The surface this nanobody covered on UPF0235 protein EU538_03895, from a Thorarchaeota archaeon, was mostly a face of β-strands, with hydrophobic side chains on the strands and charged ones in the adjoining loops.

Target: MIDEAIWKGDAGTFVRVVVKTQSREEELIAGVLPRFVEINLHSPARKGKANKELLKRFSDVVGCMMSEIAIASGHKSPEKILLIAGRDAEEIREILLENV

Starting nanobody: QVQLQESGGGLVQAGGSLRLSCAASERNDNLNLMGWFRQGPGKEREFAAAISWSEGDTYYADSVKGRFTISRDNDKNTVYLQMNSLKPDDTAVYYCAAIVEVRLPGTPFPPIYEYWGQGTQVTVSS

In silico complex, binder last:
Amino acid sequence: MIDEAIWKGDAGTFVRVVVKTQSREEELIAGVLPRFVEINLHSPARKGKANKELLKRFSDVVGCMMSEIAIASGHKSPEKILLIAGRDAEEIREILLENV
Amino acid sequence: QVQLQESGGGLVQAGGSLRLSCAASERNDNLNLMGWFRQGPGKEREFAAAISWSEGDTYYADSVKGRFTISRDNDKNTVYLQMNSLKPDDTAVYYCAAIVEVRLPGTPFPPIYEYWGQGTQVTVSS
């Protein structure tokens, strides 16, 4: 069972995202595409500001604690993989689609 | 291929401390994230702590924040979990985990791989 944008692993649910920093768009989720979720962030891509905003706002959207989400890959890249501990991939996909 | 070996578990009194270690095999060019999950008696496995390999960013479950400290030694491909102020609820098998991204030619969305250790028992008595 693999959706390459969103998939279930042993550690939790993984989400591939492509991030646009310093965006004026208010909506976090710009789109859910077959291979990645498009993300708008207001913060600049330095000093970890964009990553902190990403984790906070993404956790709010999916309804989890910030402690339940980590950047598994791509800390210095606009292409990142998020890990959400203990959540189901189909549930996360539905939430993201509802918040485009 | 990554092999993970945990060590440092044991029996400790409540309020005490333990330090766990997890060594990864030396071939880890694509290591992204390492950390610890734990599974207590009759409970589901839960996230405890993680650290990013390149950036050193740390992540903690709320239940351990302020008491546990994760750190890494990149030269030894090892992560450490310093566990202070231990409580009976911290009793669990602690599993080391690693996330590796393997980039292959002609693969636009390279897979990530999860690797797990065999676990080390931590028992906190009252």

Every structure and outcome here came from a computed prediction, not a measurement. Numbering is sequential along each chain, and mutations are always the binder's.

At the start, the binder's CDR3 loop lay across target W7, F14 and I81 and reached the turn at D10 and A11. CDR2 met target A70, I71, H75 and K76.

With the first candidate, L33H+S52H+Y59W, predicted binding went down sharply. These CDR1 and CDR2 positions had rested on target A72, H75 and A70, respectively. Three larger side chains may have crowded that edge, but the complex could not be modelled reliably enough to tell.

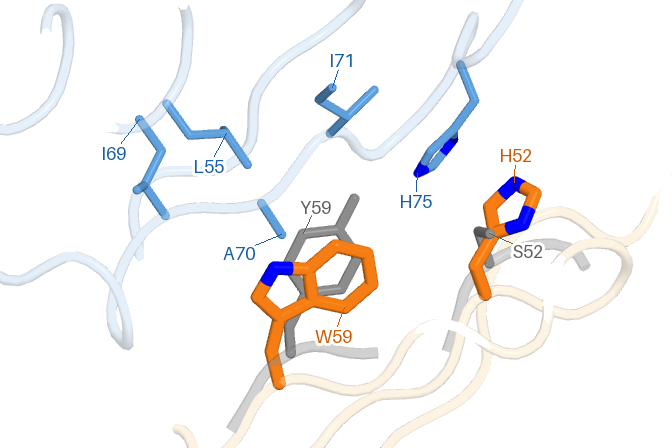
Y59W and S52H near target A70, I71 and H75, with old side chains gray, new ones orange and target residues blue. Each close-up shows one of several predicted models, with close polar atoms joined by dashes; the discussion ignores those that don't recur across predictions.

The S52A+Y59F+F109L candidate's predicted affinity sank below that of the start. Position 52 let go of target H75, F59 lacked the hydroxyl that had bonded to the target's I71 backbone, and the smaller L109 in CDR3 missed target F36. Any of these losses could have mattered.

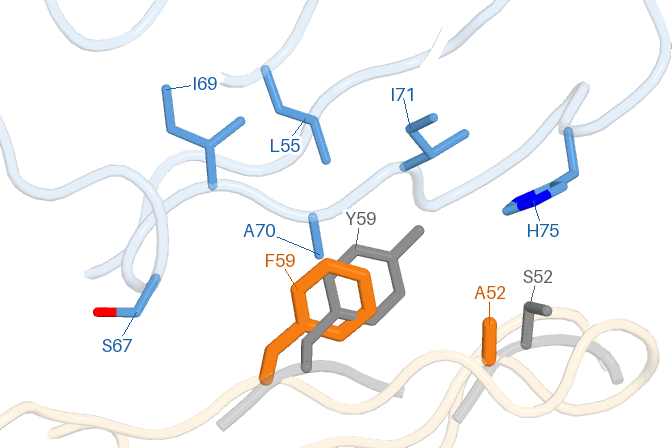
Y59F and S52A near target I69, A70, I71 and H75.

I112G, set against the start, was modelled as a far weaker binder. This CDR3 isoleucine had nestled among target W7, F14 and I81. Glycine has no side chain and probably left that hydrophobic patch uncovered.

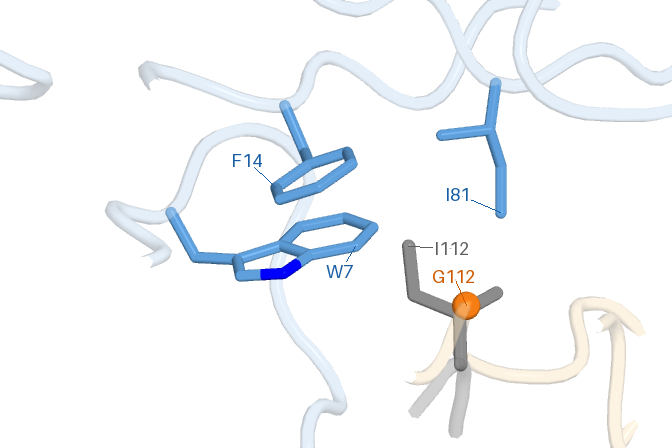
I112G beside target W7, F14 and I81.

The verdict on D57Y+Y59I+E114V was greatly reduced predicted binding. In CDR2, Y57 took over the hydrogen bond to the target's I71 backbone, while I59 lay toward target S67 and E68. In CDR3, valine gave up E114's hydrogen bonds to the backbone of target D10 and A11.

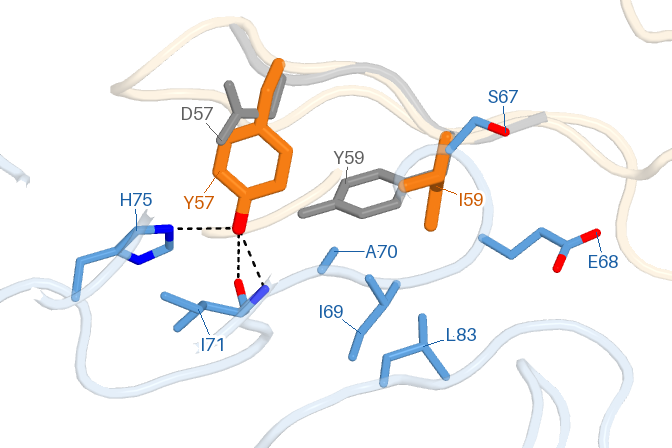
Y59I and D57Y near target S67, A70, I71 and H75, with the old binder laid onto the new pose.

L33M+E55G+Y59I underperformed the start by a wide margin in the prediction. M33 still met target A72, but G55 lost the salt bridge to target K76 and I59 lost the bond to target I71. Binder I112 also left target W7 and F14, suggesting a broader shift.

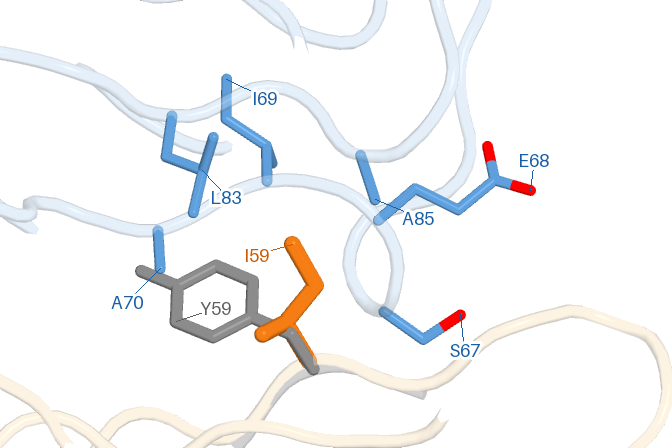
Y59I near target S67, E68, I69 and A70, with the old binder laid onto the new pose.

With L33R+E55Q+F109Y, computed binding fell steeply. The mutations put a charge where leucine had met target A72, removed the charge facing target K76, and added a hydroxyl near target R16 and F36. No dependable structure emerged to separate their effects.

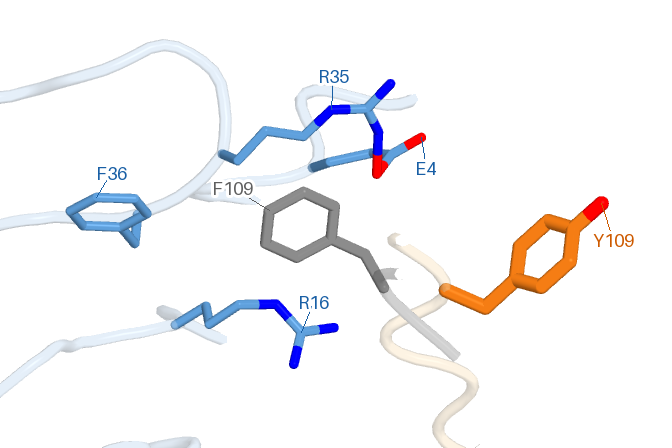
F109Y near target R16, R35 and F36, with the variant laid onto the earlier design's pose.

The I99F candidate's predicted affinity rose above that of the start. In CDR3, isoleucine had touched target F14 and A72. Phenylalanine kept F14 and reached target A11 and L83, while binder I112 traded target W7 for A72. The larger ring probably filled this hydrophobic surface better, and it was carried forward.

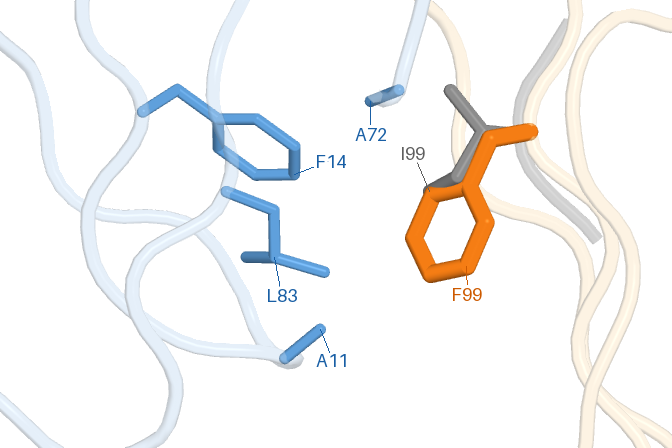
I99F among target A11, F14, A72 and L83.

E114T, compared with the best design so far, was a weaker binder in the model. Glutamate had hydrogen-bonded to the backbone of target D10 and A11, despite D10's like charge. Threonine only grazed target F14 and seemed too short to reach the turn.

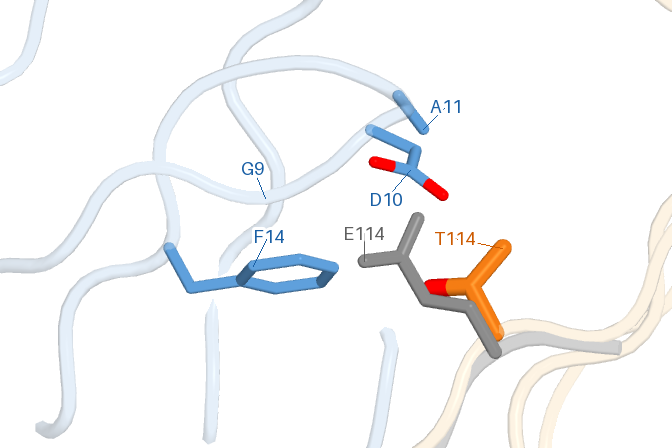
E114T beside target G9, D10, A11 and F14.

For N32S+T107S+P111R, the computed verdict was improved binding. In CDR1, position 32 exchanged contact with target S73 for a hydrogen bond to the target's A72 backbone. Two previously almost idle CDR3 positions engaged the target's N-terminus: S107 bonded to D3, and R111 lay against I2 and bonded to its backbone. All three mutations joined I99F.

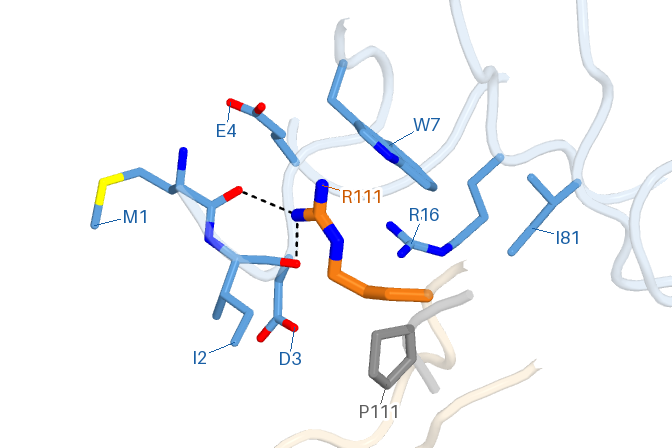
P111R near target I2, D3, E4 and R16.

E55N+R111I+I112Y was predicted to fall far short of the best design so far. N55 lost target K76, I111 lost target I2, and binder S107 released target D3. Y112 gained a bond to the target's A72 backbone, but binder F99 came away from target L83.

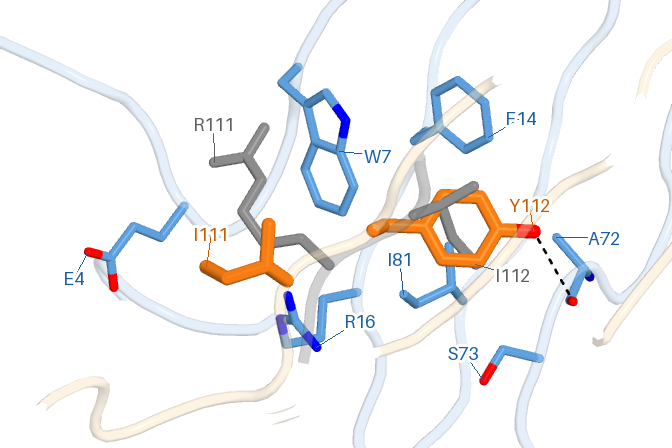
I112Y and R111I near target W7, F14, A72 and I81.

With T58P+R111G+E114V, predicted binding stayed about the same, and the mutations were not kept. Position 58 made no lasting contact either way, while the bonds from 111 to target I2 and from 114 to target D10 and A11 vanished. Binder E55 regained its salt bridge and L104 met target D3, but the contacts did not clearly explain this tolerance.

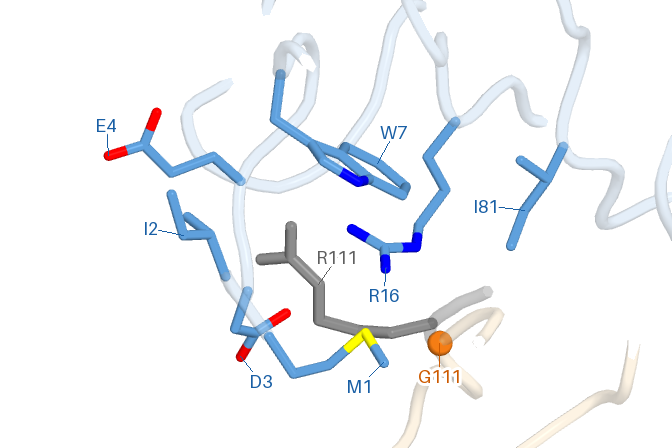
R111G near target I2, R16 and I81.

The S32Y+E55L+E114N candidate's modelled affinity dropped far below that of the best design so far. Y32 touched target S73 instead of bonding to A72, L55 withdrew from target H75, and N114 only brushed target D10. Several polar attachments thus disappeared together.

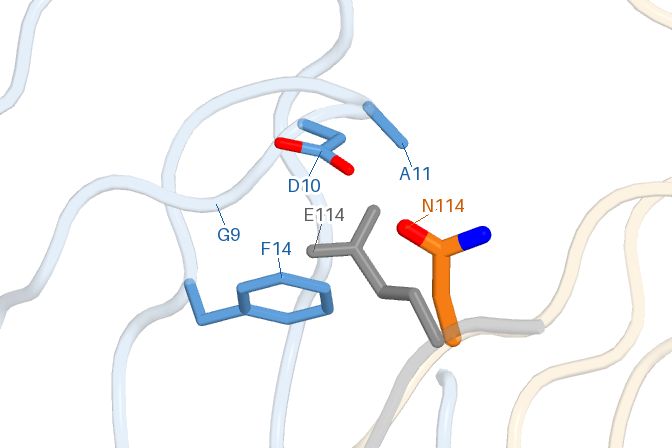
E114N beside target G9, D10, A11 and F14.

I112Y alone, set against the best design so far, was a weaker predicted binder. Tyrosine kept isoleucine's partners and added target W7 and a bond to the A72 backbone. However, binder F99 lost target L83, and binder S107 and R111 lost their bonds to the target's N-terminus. The bulky ring apparently gained contacts at its neighbours' expense.

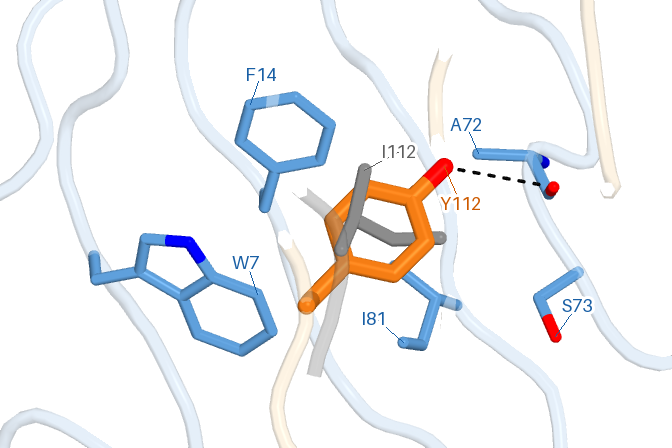
I112Y among target W7, F14, A72 and I81.

The verdict on S32N+D57E+R111Y was essentially unchanged predicted binding, so it was set aside. N32 returned to target S73, and E57, like aspartate, hardly reached target H75. Y111 lay on target I2 and W7, perhaps making up for arginine's hydrogen bond with aromatic packing.

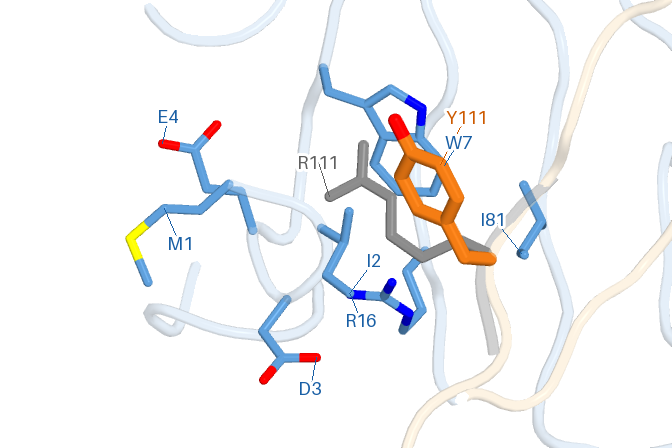
R111Y near target I2, W7 and R16.

The reversion R111P underperformed the best design so far in the model. Proline lost target I2, and binder S107 lost target D3. Since a candidate carrying glycine here had held level, proline's rigid backbone may have mattered as well as the missing arginine.

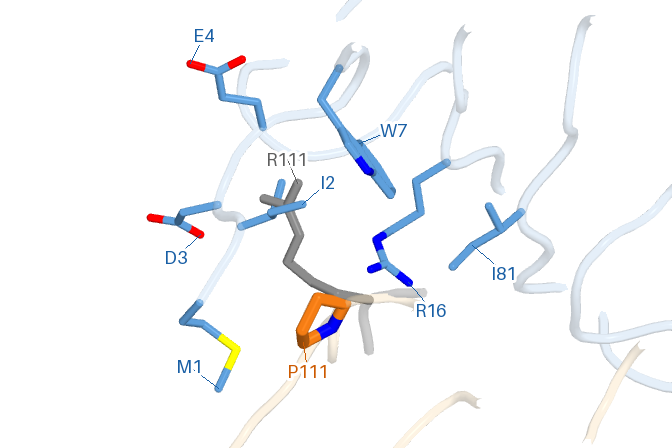
R111P near target I2, D3 and R16.

With E55G+L104I+P110L, predicted binding went up, although G55 abandoned target H75 and K76. In CDR3, I104 touched target D3 as well as I2, L110 preserved the backbone bond to target R16, and binder R111 gained a salt bridge to target E4. Removing proline may have let the loop settle, though no mutation was tested alone. All three were kept.

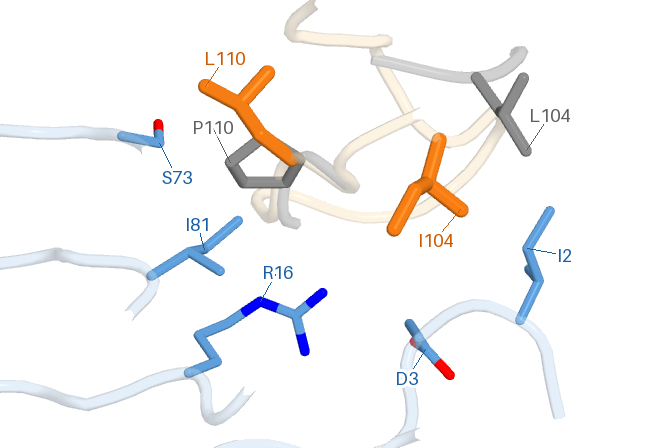
P110L and L104I near target I2, D3 and R16.

The D57A+P108R+Y113K candidate's expected affinity stayed roughly level with the best design so far, and it was not adopted. A57 still touched target H75, while K113 lost a faint contact with target I2. R108 turned a glancing approach to target E79 into a salt bridge, with no evident net benefit.

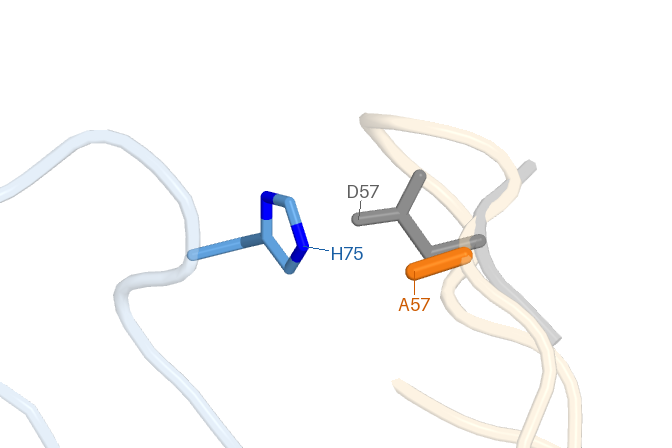
D57A beside target H75.

The best design overall carried N32S+E55G+I99F+L104I+T107S+P110L+P111R and was predicted to bind far better than the start, with a confidently modelled interface.

Final nanobody: QVQLQESGGGLVQAGGSLRLSCAASERNDNLSLMGWFRQGPGKEREFAAAISWSGGDTYYADSVKGRFTISRDNDKNTVYLQMNSLKPDDTAVYYCAAFVEVRIPGSPFLRIYEYWGQGTQVTVSS

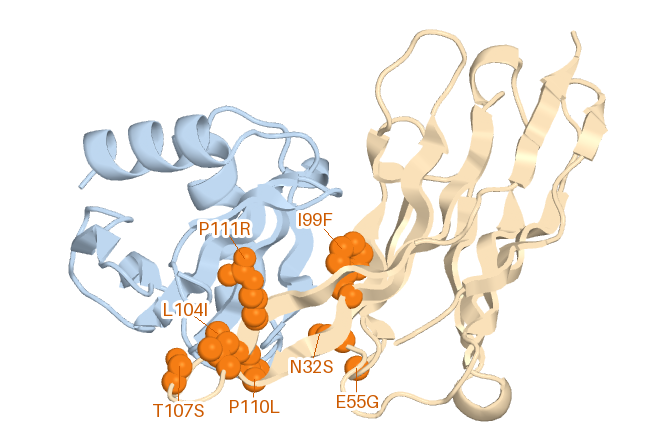
The final complex, with the target pale blue, the binder pale orange and side chains that differ from the start as orange spheres.

For this target, the predictions favored a hydrophobic CDR3 core: phenylalanine at 99 against target F14 and L83, and isoleucine at 112 against target F14, A72 and I81. They also favored reaching the target's I2, D3 and E4, here through aliphatic I104, small polar S107 and long, positive R111, although tyrosine at 111 was tolerated in combination. Around that core, the favored design kept glutamate at 114 for the backbone of target D10 and A11, aromatic rings at 59 and 109, and serine and leucine at 32 and 33 beside target A72. The evidence for those last four positions came only from combined mutations.

The salt bridge to target K76 appeared dispensable. The clearest things the predictions disfavored were glycine or tyrosine at 112, proline at 111 and threonine at 114, along with new contacts that came at the cost of the existing CDR3 fit.